# Redesigning a nanobody against an EthD domain protein

The target was an EthD domain-containing protein from Actinomycetes.

Target sequence: MPKGVLLVESRPSSPDRLDEFNKWYEEVHIPEVLALEGFVSARRLRPLDGDGPIVTIYDVDGEDLGAVASGLSSAARNGAFTWSDSMQMDPPPAMRFLEETPER

Starting nanobody: EVQLLESGGGLVQPGGSLRLSCAASGFTLSKYSMSWVRQAPGKGPEWVSAIDIYVGSTDYADSVKGRFTISRDNSKNTLYLQMNSLRAEDTAVYYCAKEHGMFPPVLDYRGQGTLVTVSS

Folding the sequences together gives this model.
């Protein structure tokens, strides 16, 4: 199967809400994303230098990674996710879908 | 200088049709997911339809599936919403919006809207 990642960079809405943001993300948001077809696993990373957004990497696979990406967008638009105001939305999280390069 | 200009609204009888247009400037419309959102008098905003950038798929709220069709014309940098079989509950101001991100659909910009009134 084609494999890739969804890379998400996000921030708490303020520094004093970091614990609330992490708890919601880990206990609520990630499980809801992983319930979607094609989303295999997730891990969260923070900057080693202590400055910058929290990074969440979802491993994805499927016959059509574009369809996996469209499925995520459709779920969001159709109210599948529980949102928290502890996540900064101005600017909003940055996200990228990335495809694994072929081995040679 | 992102701008979105909605047009095509008006008064129509139940069962009628309208086609809304959204002229975009300041960005290339085909490079972003785009949505139509509506707001009925005295109610909050309701997402109606989207067209995404990945596989070009279209998406619709259950309340409009089978009646509304979203499309775009890249040569005119314009988004459309074809509305058929209109009902009184479709009465609202309709806005097009440039999406950013996925969760909730983050609307970077929207236009001033175009009023659709469905009444006998």
């Amino acid at each position: 199967m084609p494999k890739g990642v969804l890379l998400v960079e996000s921030r708490p809405s303020s520094p004093d809400r970091l614990d609330e943001f992490n708890k919601w993300y880990e206990e609520v948001h990630i499980p809801e994303v992983l319930a979607l077809e094609g989303f295999v696993s997730a891990r969260r990373l923070r900057p080693l230098d202590g400055d910058g957004p929290i990074v969440t990497i979802y491993d994805v696979d499927g016959e059509d990674l574009g369809a996996v990406a469209s499925g995520l967008s459709s779920a969001a638009r159709n109210g599948a996710f529980t949102w928290s105001d502890s996540m900064q939305m101005d600017p909003p999280p940055a996200m990228r879908f990335l495809e694994e390069t072929p081995e040679r | 200088e992102v701008q979105l200009l909605e047009s095509g609204g008006g008064l129509v009888q139940p069962g009628g049709s309208l086609r809304l247009s959204c002229a975009a400037s300041g960005f290339t419309l085909s490079k972003y997911s785009m949505s139509w959102v509506r707001q009925a008098p005295g109610k909050g905003p309701e997402w109606v339809s989207a067209i995404d950038i990945y596989v070009g798929s279209t998406d619709y709220a259950d309340s409009v599936k089978g009646r509304f069709t979203i499309s775009r014309d890249n040569s005119k940098n314009t988004l459309y919403l074809q509305m058929n079989s209109l009902r009184a509950e479709d009465t609202a101001v309709y806005y097009c919006a440039k999406e950013h991100g996925m969760f909730p659909p983050v609307l970077d910009y929207r236009g001033q809207g175009t009023l659709v009134t469905v009444s006998s």

All structures and binding outcomes here are computed predictions, with no experimental measurements behind them.

## 1. I53L

I53L, in the binder's CDR2 loop (numbered sequentially along the chain), was predicted to be harmless. Neither isoleucine nor leucine kept a lasting contact with the target, which probably explains the lack of effect. The starting sequence remained the working design.

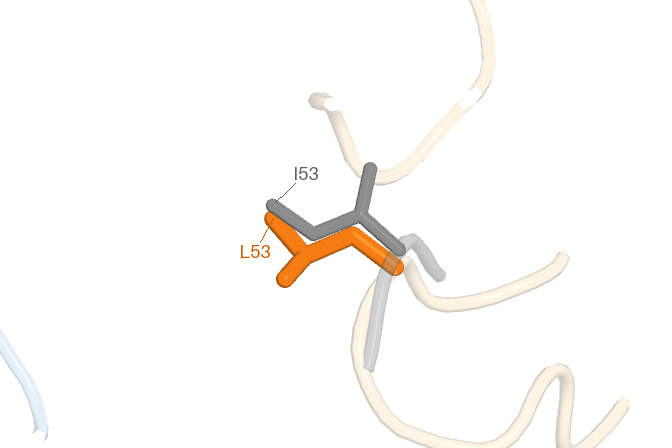
I53L, with the old side chain in gray and the new in orange; target residues, blue in close-ups, are too distant to appear here. In every panel, a dashed line is a polar contact in that particular model; some don't hold up in repeat predictions, and the text doesn't count them.

## 2. Y54W and D59Y

The CDR2 pair Y54W and D59Y matched the working design in silico and was not kept. Tryptophan retained the tyrosine's packing against target G66, A69 and F97 and added S70. Binder D59 had formed a salt bridge with target R77 and hydrogen bonds to S74 and N78. Y59 instead lay against S74 and R77 and hydrogen-bonded to the S70 backbone, while binder W47 lost contact with R77. Gains and losses may have cancelled.

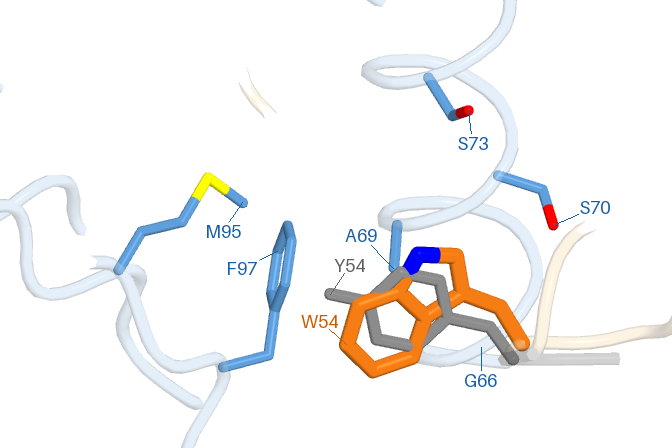
Y54W beside target G66, A69, S70 and F97.

## 3. Y54M and D59Q

With Y54M and D59Q, the nanobody was predicted to bind more weakly. The pair removed an aromatic ring from target F97 and a negative charge from beside target R77. The mutant could not be placed reliably, and neither substitution can be singled out.

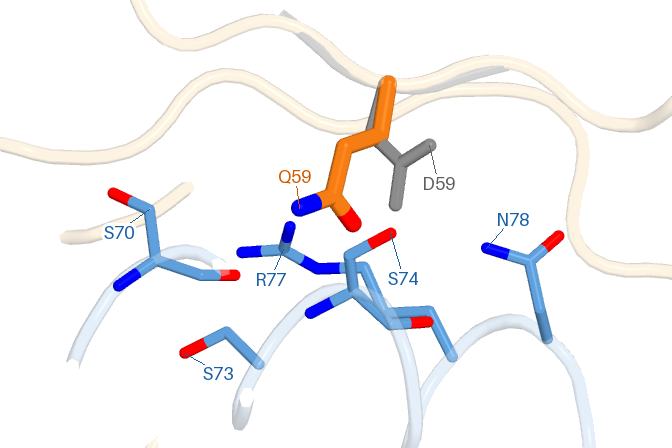
D59Q, overlaid on the earlier design's pose, near target S74, R77 and N78.

## 4. S33L

S33L, in CDR1, underperformed in silico. The small serine had only grazed target R77, and the mutant gave no trustworthy complex. A bulkier, nonpolar side chain may fit poorly beside that arginine.

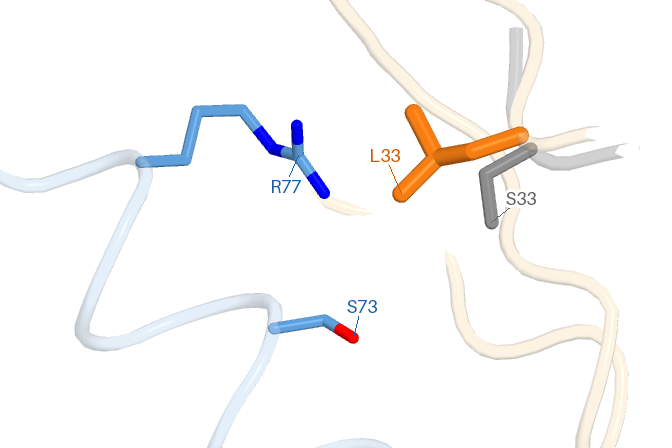
S33L with target S73 and R77.

## 5. Y54F and P105F

Combining Y54F with P105F, in CDR3, left predicted binding about the same, and the pair was set aside. Binder F54 still covered target G66, A69 and F97, suggesting that the tyrosine hydroxyl was dispensable. At binder position 105, the proline's contacts with target A76 and R77 gave way to packing on W83.

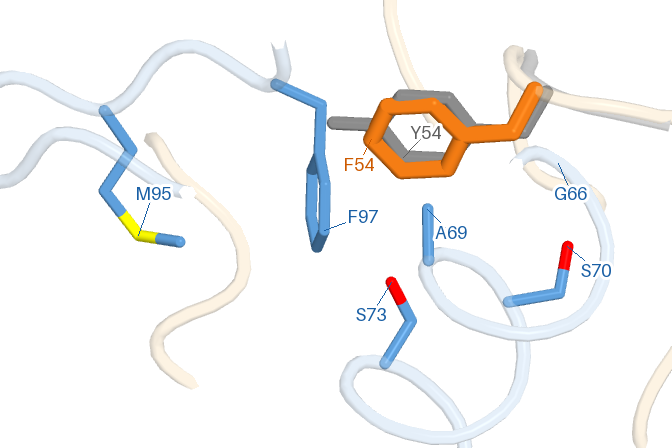
Y54F next to target G66, A69 and F97.

## 6. E99L and F103I

The CDR3 substitutions E99L and F103I were together predicted to impair binding. Binder E99 had formed a salt bridge with target R77, while F103 had nestled against target H29, L72 and W83. Losing the charge or reshaping that hydrophobic contact could have been costly, but the mutant's placement was too uncertain to tell.

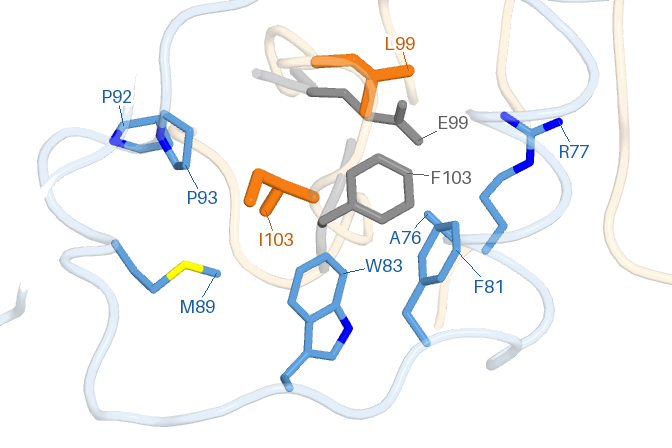
F103I and E99L with target residues including R77, F81 and W83.

## 7. D52T

D52T, in CDR2, was predicted to be harmful. The aspartate had touched and hydrogen-bonded to target S70. No dependable pose emerged for threonine, whose shorter, branched side chain may position its polar group poorly.

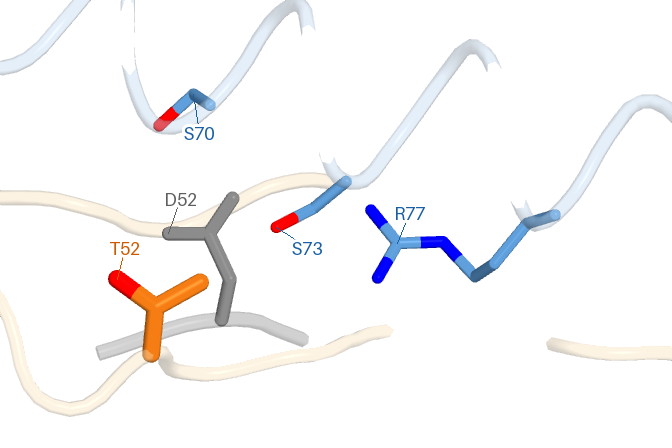
D52T near target S70, S73 and R77.

## 8. Y54D and P105D

The mutant carrying Y54D and P105D underperformed in silico. Binder Y54 had rested on target G66, A69 and F97, and binder P105 on target A76 and R77. Burying charges at these packing sites was plausibly unfavorable, although the new contacts could not be established.

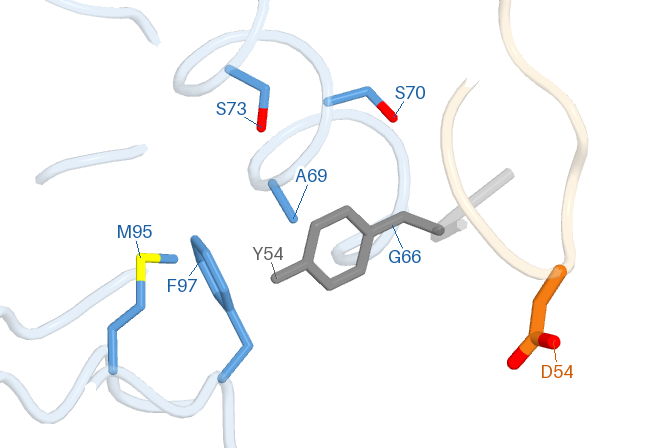
Y54D, superimposed on the earlier design's pose, beside target G66, A69 and F97.

## 9. S57F

S57F, in CDR2, was predicted to be harmless but was not adopted. Serine had just brushed target S70, whereas phenylalanine spread across G66, A67 and S70. Meanwhile, binder V55 lost its contact with target G66 and binder D59 its hydrogen bond to target N78, perhaps offsetting the gain.

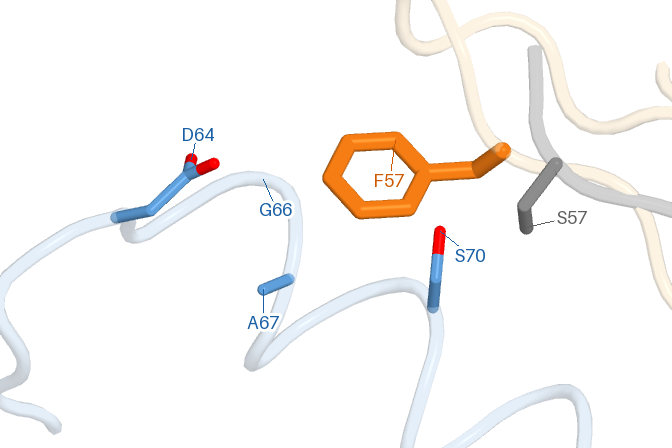
S57F with target D64, G66, A67 and S70.

## 10. D52Q and V106L

D52Q with V106L was predicted to bind more weakly and yielded no convincing pose. Glutamine lengthened and neutralized the side chain that had bonded to target S70, while leucine enlarged a CDR3 residue that had scarcely reached target M89. Either could have disturbed the fit.

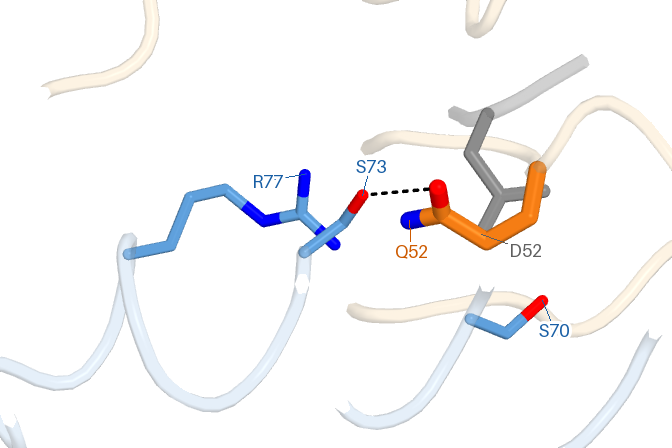
D52Q alongside target S70, S73 and R77.

## 11. G101D and M102A

The neighboring CDR3 substitutions G101D and M102A outperformed the working design in silico. Binder G101 had made no stable contact, and D101 only skimmed target P93, A94 and M95. Binder M102 had leaned on target L72 and M95, whereas the smaller A102 sat against P92.

Binder F103 also gained a backbone-to-backbone hydrogen bond with target P93. This suggests that the loop settled into a better position, though neither substitution can take sole credit. Both entered the working design.

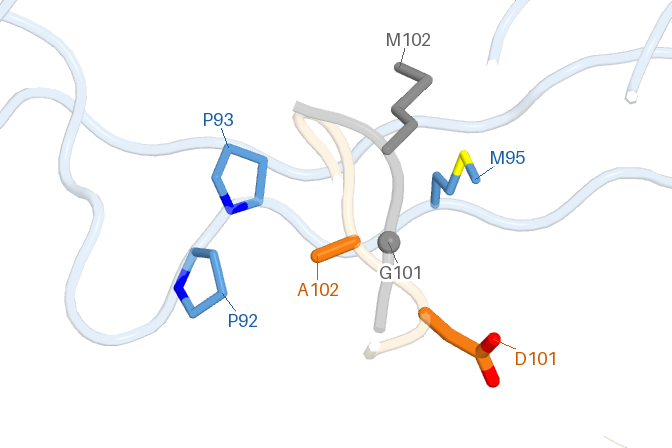
M102A and G101D near target P92, P93 and M95, with the old binder laid onto the new pose.

## 12. D52N

D52N made little difference to predicted binding, so aspartate stayed. In the updated working design, binder D52 hydrogen-bonded to target S70 and formed a salt bridge with R77. Asparagine packed against S70 and hydrogen-bonded to R77. Alongside the threonine and glutamine mutants, this hints that shape and polarity mattered more here than charge.

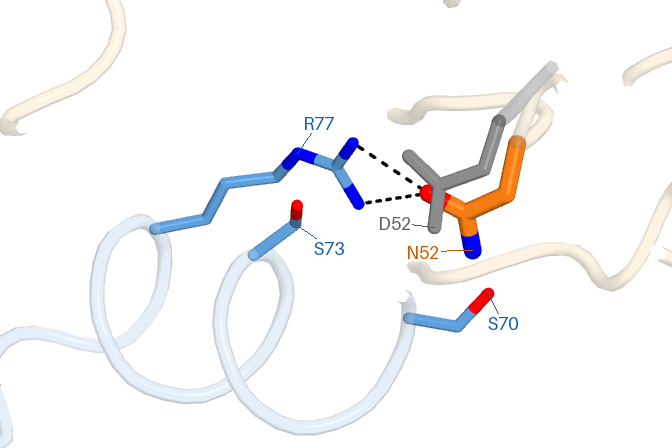
D52N with target S70, S73 and R77.

## 13. V55D and F103L

The mutant with V55D in CDR2 and F103L in CDR3 was predicted to bind more tightly. Binder D55 kept valine's contact with target G66 and added a hydrogen bond to S70, which a valine side chain cannot make. Binder D52 lost its own bond to that serine.

Binder L103 gave up the ring's contacts with target H29 and F81 but retained L72, W83, M95 and the backbone bond to P93. The contacts alone did not reveal which change helped, and both were carried forward.

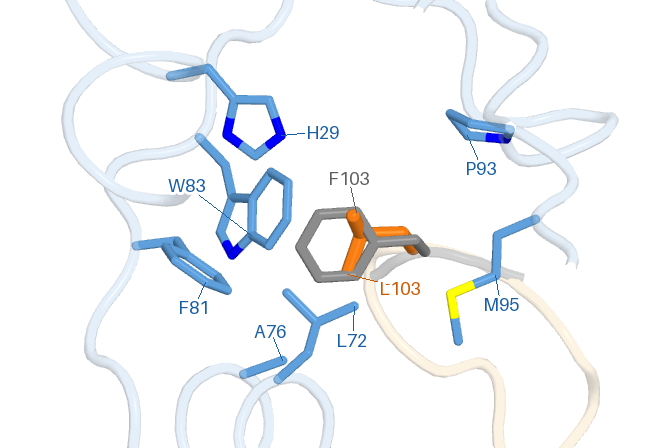
F103L among target H29, L72, F81, W83, P93 and M95.

## 14. E99Y

E99Y was predicted to impair binding severely. It replaced the glutamate that paired with target R77, and the mutant had no reliable pose. The lost salt bridge is a likely cause, consistent with the earlier E99L pair, although tyrosine's bulk may have contributed.

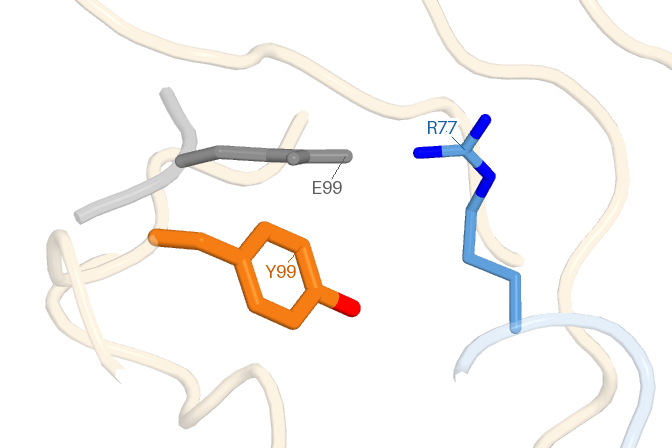
E99Y beside target R77.

## 15. A102M and L103F

Restoring two starting residues through A102M and L103F was predicted to be harmful. Methionine touched target P92 as alanine had, and phenylalanine regained target H29 and F81, but binder D59 lost its hydrogen bond to target N78. Despite the wider packing of the ring, the loop apparently favored a smaller side chain at one or both positions.

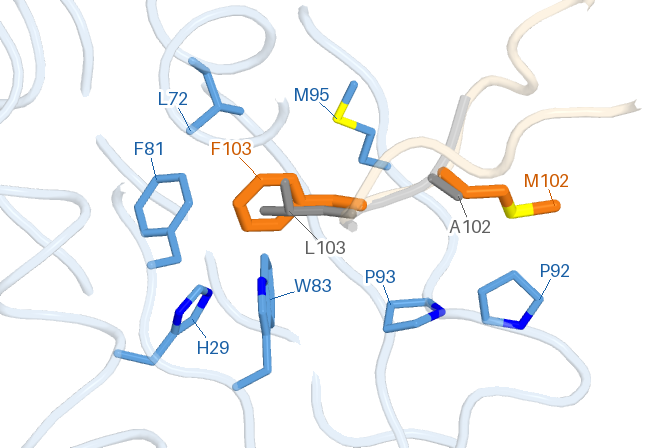
L103F and A102M with target residues including H29, F81, W83 and P92.

## 16. D55A

D55A underperformed the working design in silico. Alanine kept neither the packing on target G66 nor the hydrogen bond to S70. Binder D52 and S57 each picked up a hydrogen bond to S70, though D52 stopped packing against it. Those replacements seemingly fell short, supporting a contribution from D55 itself.

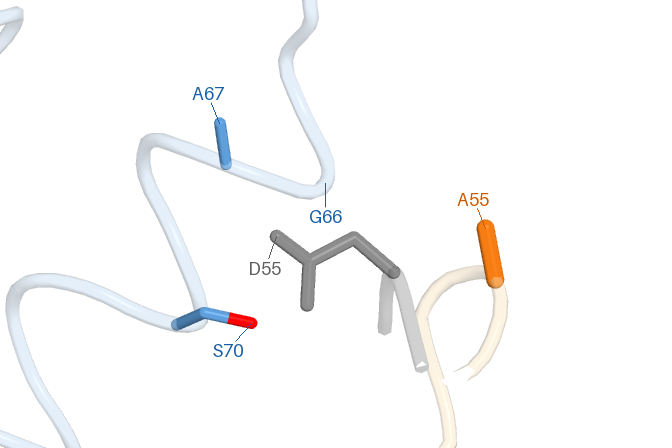
D55A near target G66, A67 and S70.

## 17. L107Y

L107Y, in CDR3, was predicted to improve binding and joined the working design. Leucine had no persistent target contact, and tyrosine reached target R77 only lightly. Binder P105, however, regained packing against R77, so the benefit may have come indirectly, through the way the loop sat.

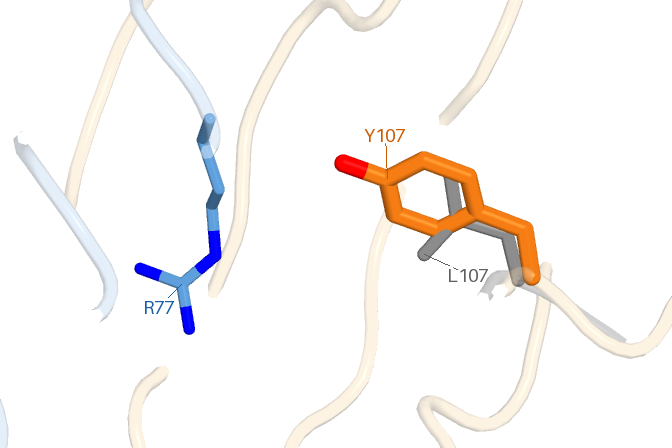
L107Y with target R77.

## 18. S57N and D101I

With S57N and D101I, the nanobody was predicted to bind far more weakly. Binder N57 lost serine's faint contact with target S70. Binder D101 had by now formed a backbone-to-backbone hydrogen bond with target M95, whereas I101 merely packed against it.

The backbone bond from binder L103 to target P93 also disappeared, as did the contact between binder W47 and target N78. Disrupted backbone pairing is a plausible explanation, but the two substitutions were not tested separately.

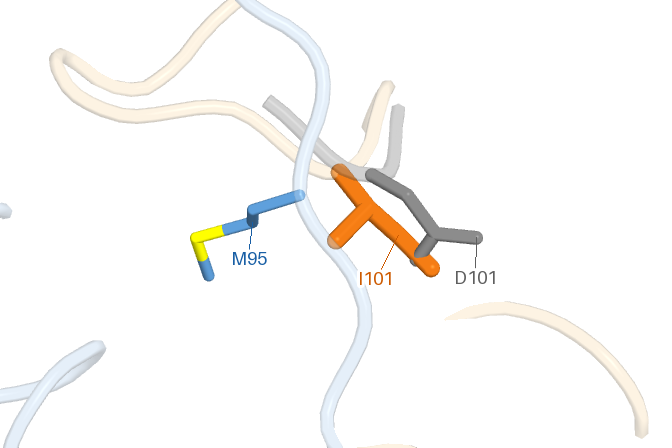
D101I beside target M95.

## The final design

The best design was mutant 17, carrying V55D, G101D, M102A, F103L and L107Y. It was predicted to bind far more tightly than the starting nanobody, and its interface was modelled with confidence.

Final sequence: EVQLLESGGGLVQPGGSLRLSCAASGFTLSKYSMSWVRQAPGKGPEWVSAIDIYDGSTDYADSVKGRFTISRDNSKNTLYLQMNSLRAEDTAVYYCAKEHDALPPVYDYRGQGTLVTVSS

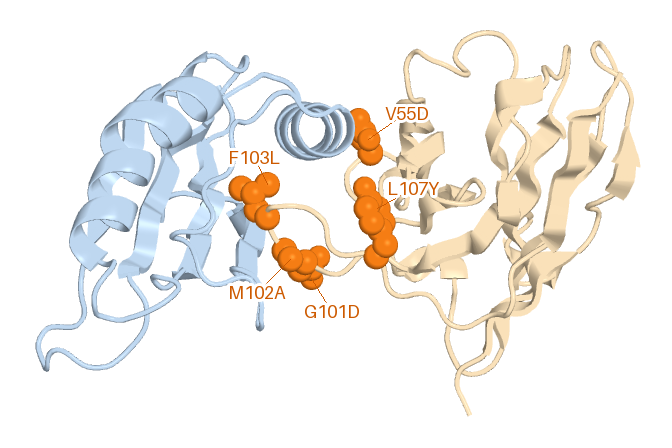
The final complex, with the target in pale blue, the binder in pale orange and side chains that differ from the start as orange spheres.

## What this target wants from a binder

The predictions favored surrounding target R77 with acidic side chains. Binder D52, D59 and E99 all formed salt bridges to it, while W47, A50 and P105 packed against it and Y107 lay at its edge. E99 looked especially important to keep. Position 52 also accepted the similarly shaped asparagine, and position 59 accepted tyrosine when paired with Y54W.

Along the same target helix, the preferred designs had an aromatic ring at binder position 54, covering target G66, A69 and nearby F97, and an aspartate at position 55 to hydrogen-bond with target S70.

In CDR3, the models favored aspartate at 101, a small alanine at 102 and leucine at 103, with backbone hydrogen bonds to target M95 and P93. Nonpolar packing completed this patch: binder A102 and V106 met target P92, while binder L103 and P104 together covered target L72, W83 and M89.

The predictions argued against leucine at binder position 33, threonine at 52, alanine at 55 and, most strongly, tyrosine at 99. Paired substitutions also cautioned against removing the ring at 54, restoring bulk at both 102 and 103, or disturbing the CDR3 backbone bonds. Extra side-chain contact alone was no guarantee of tighter predicted binding.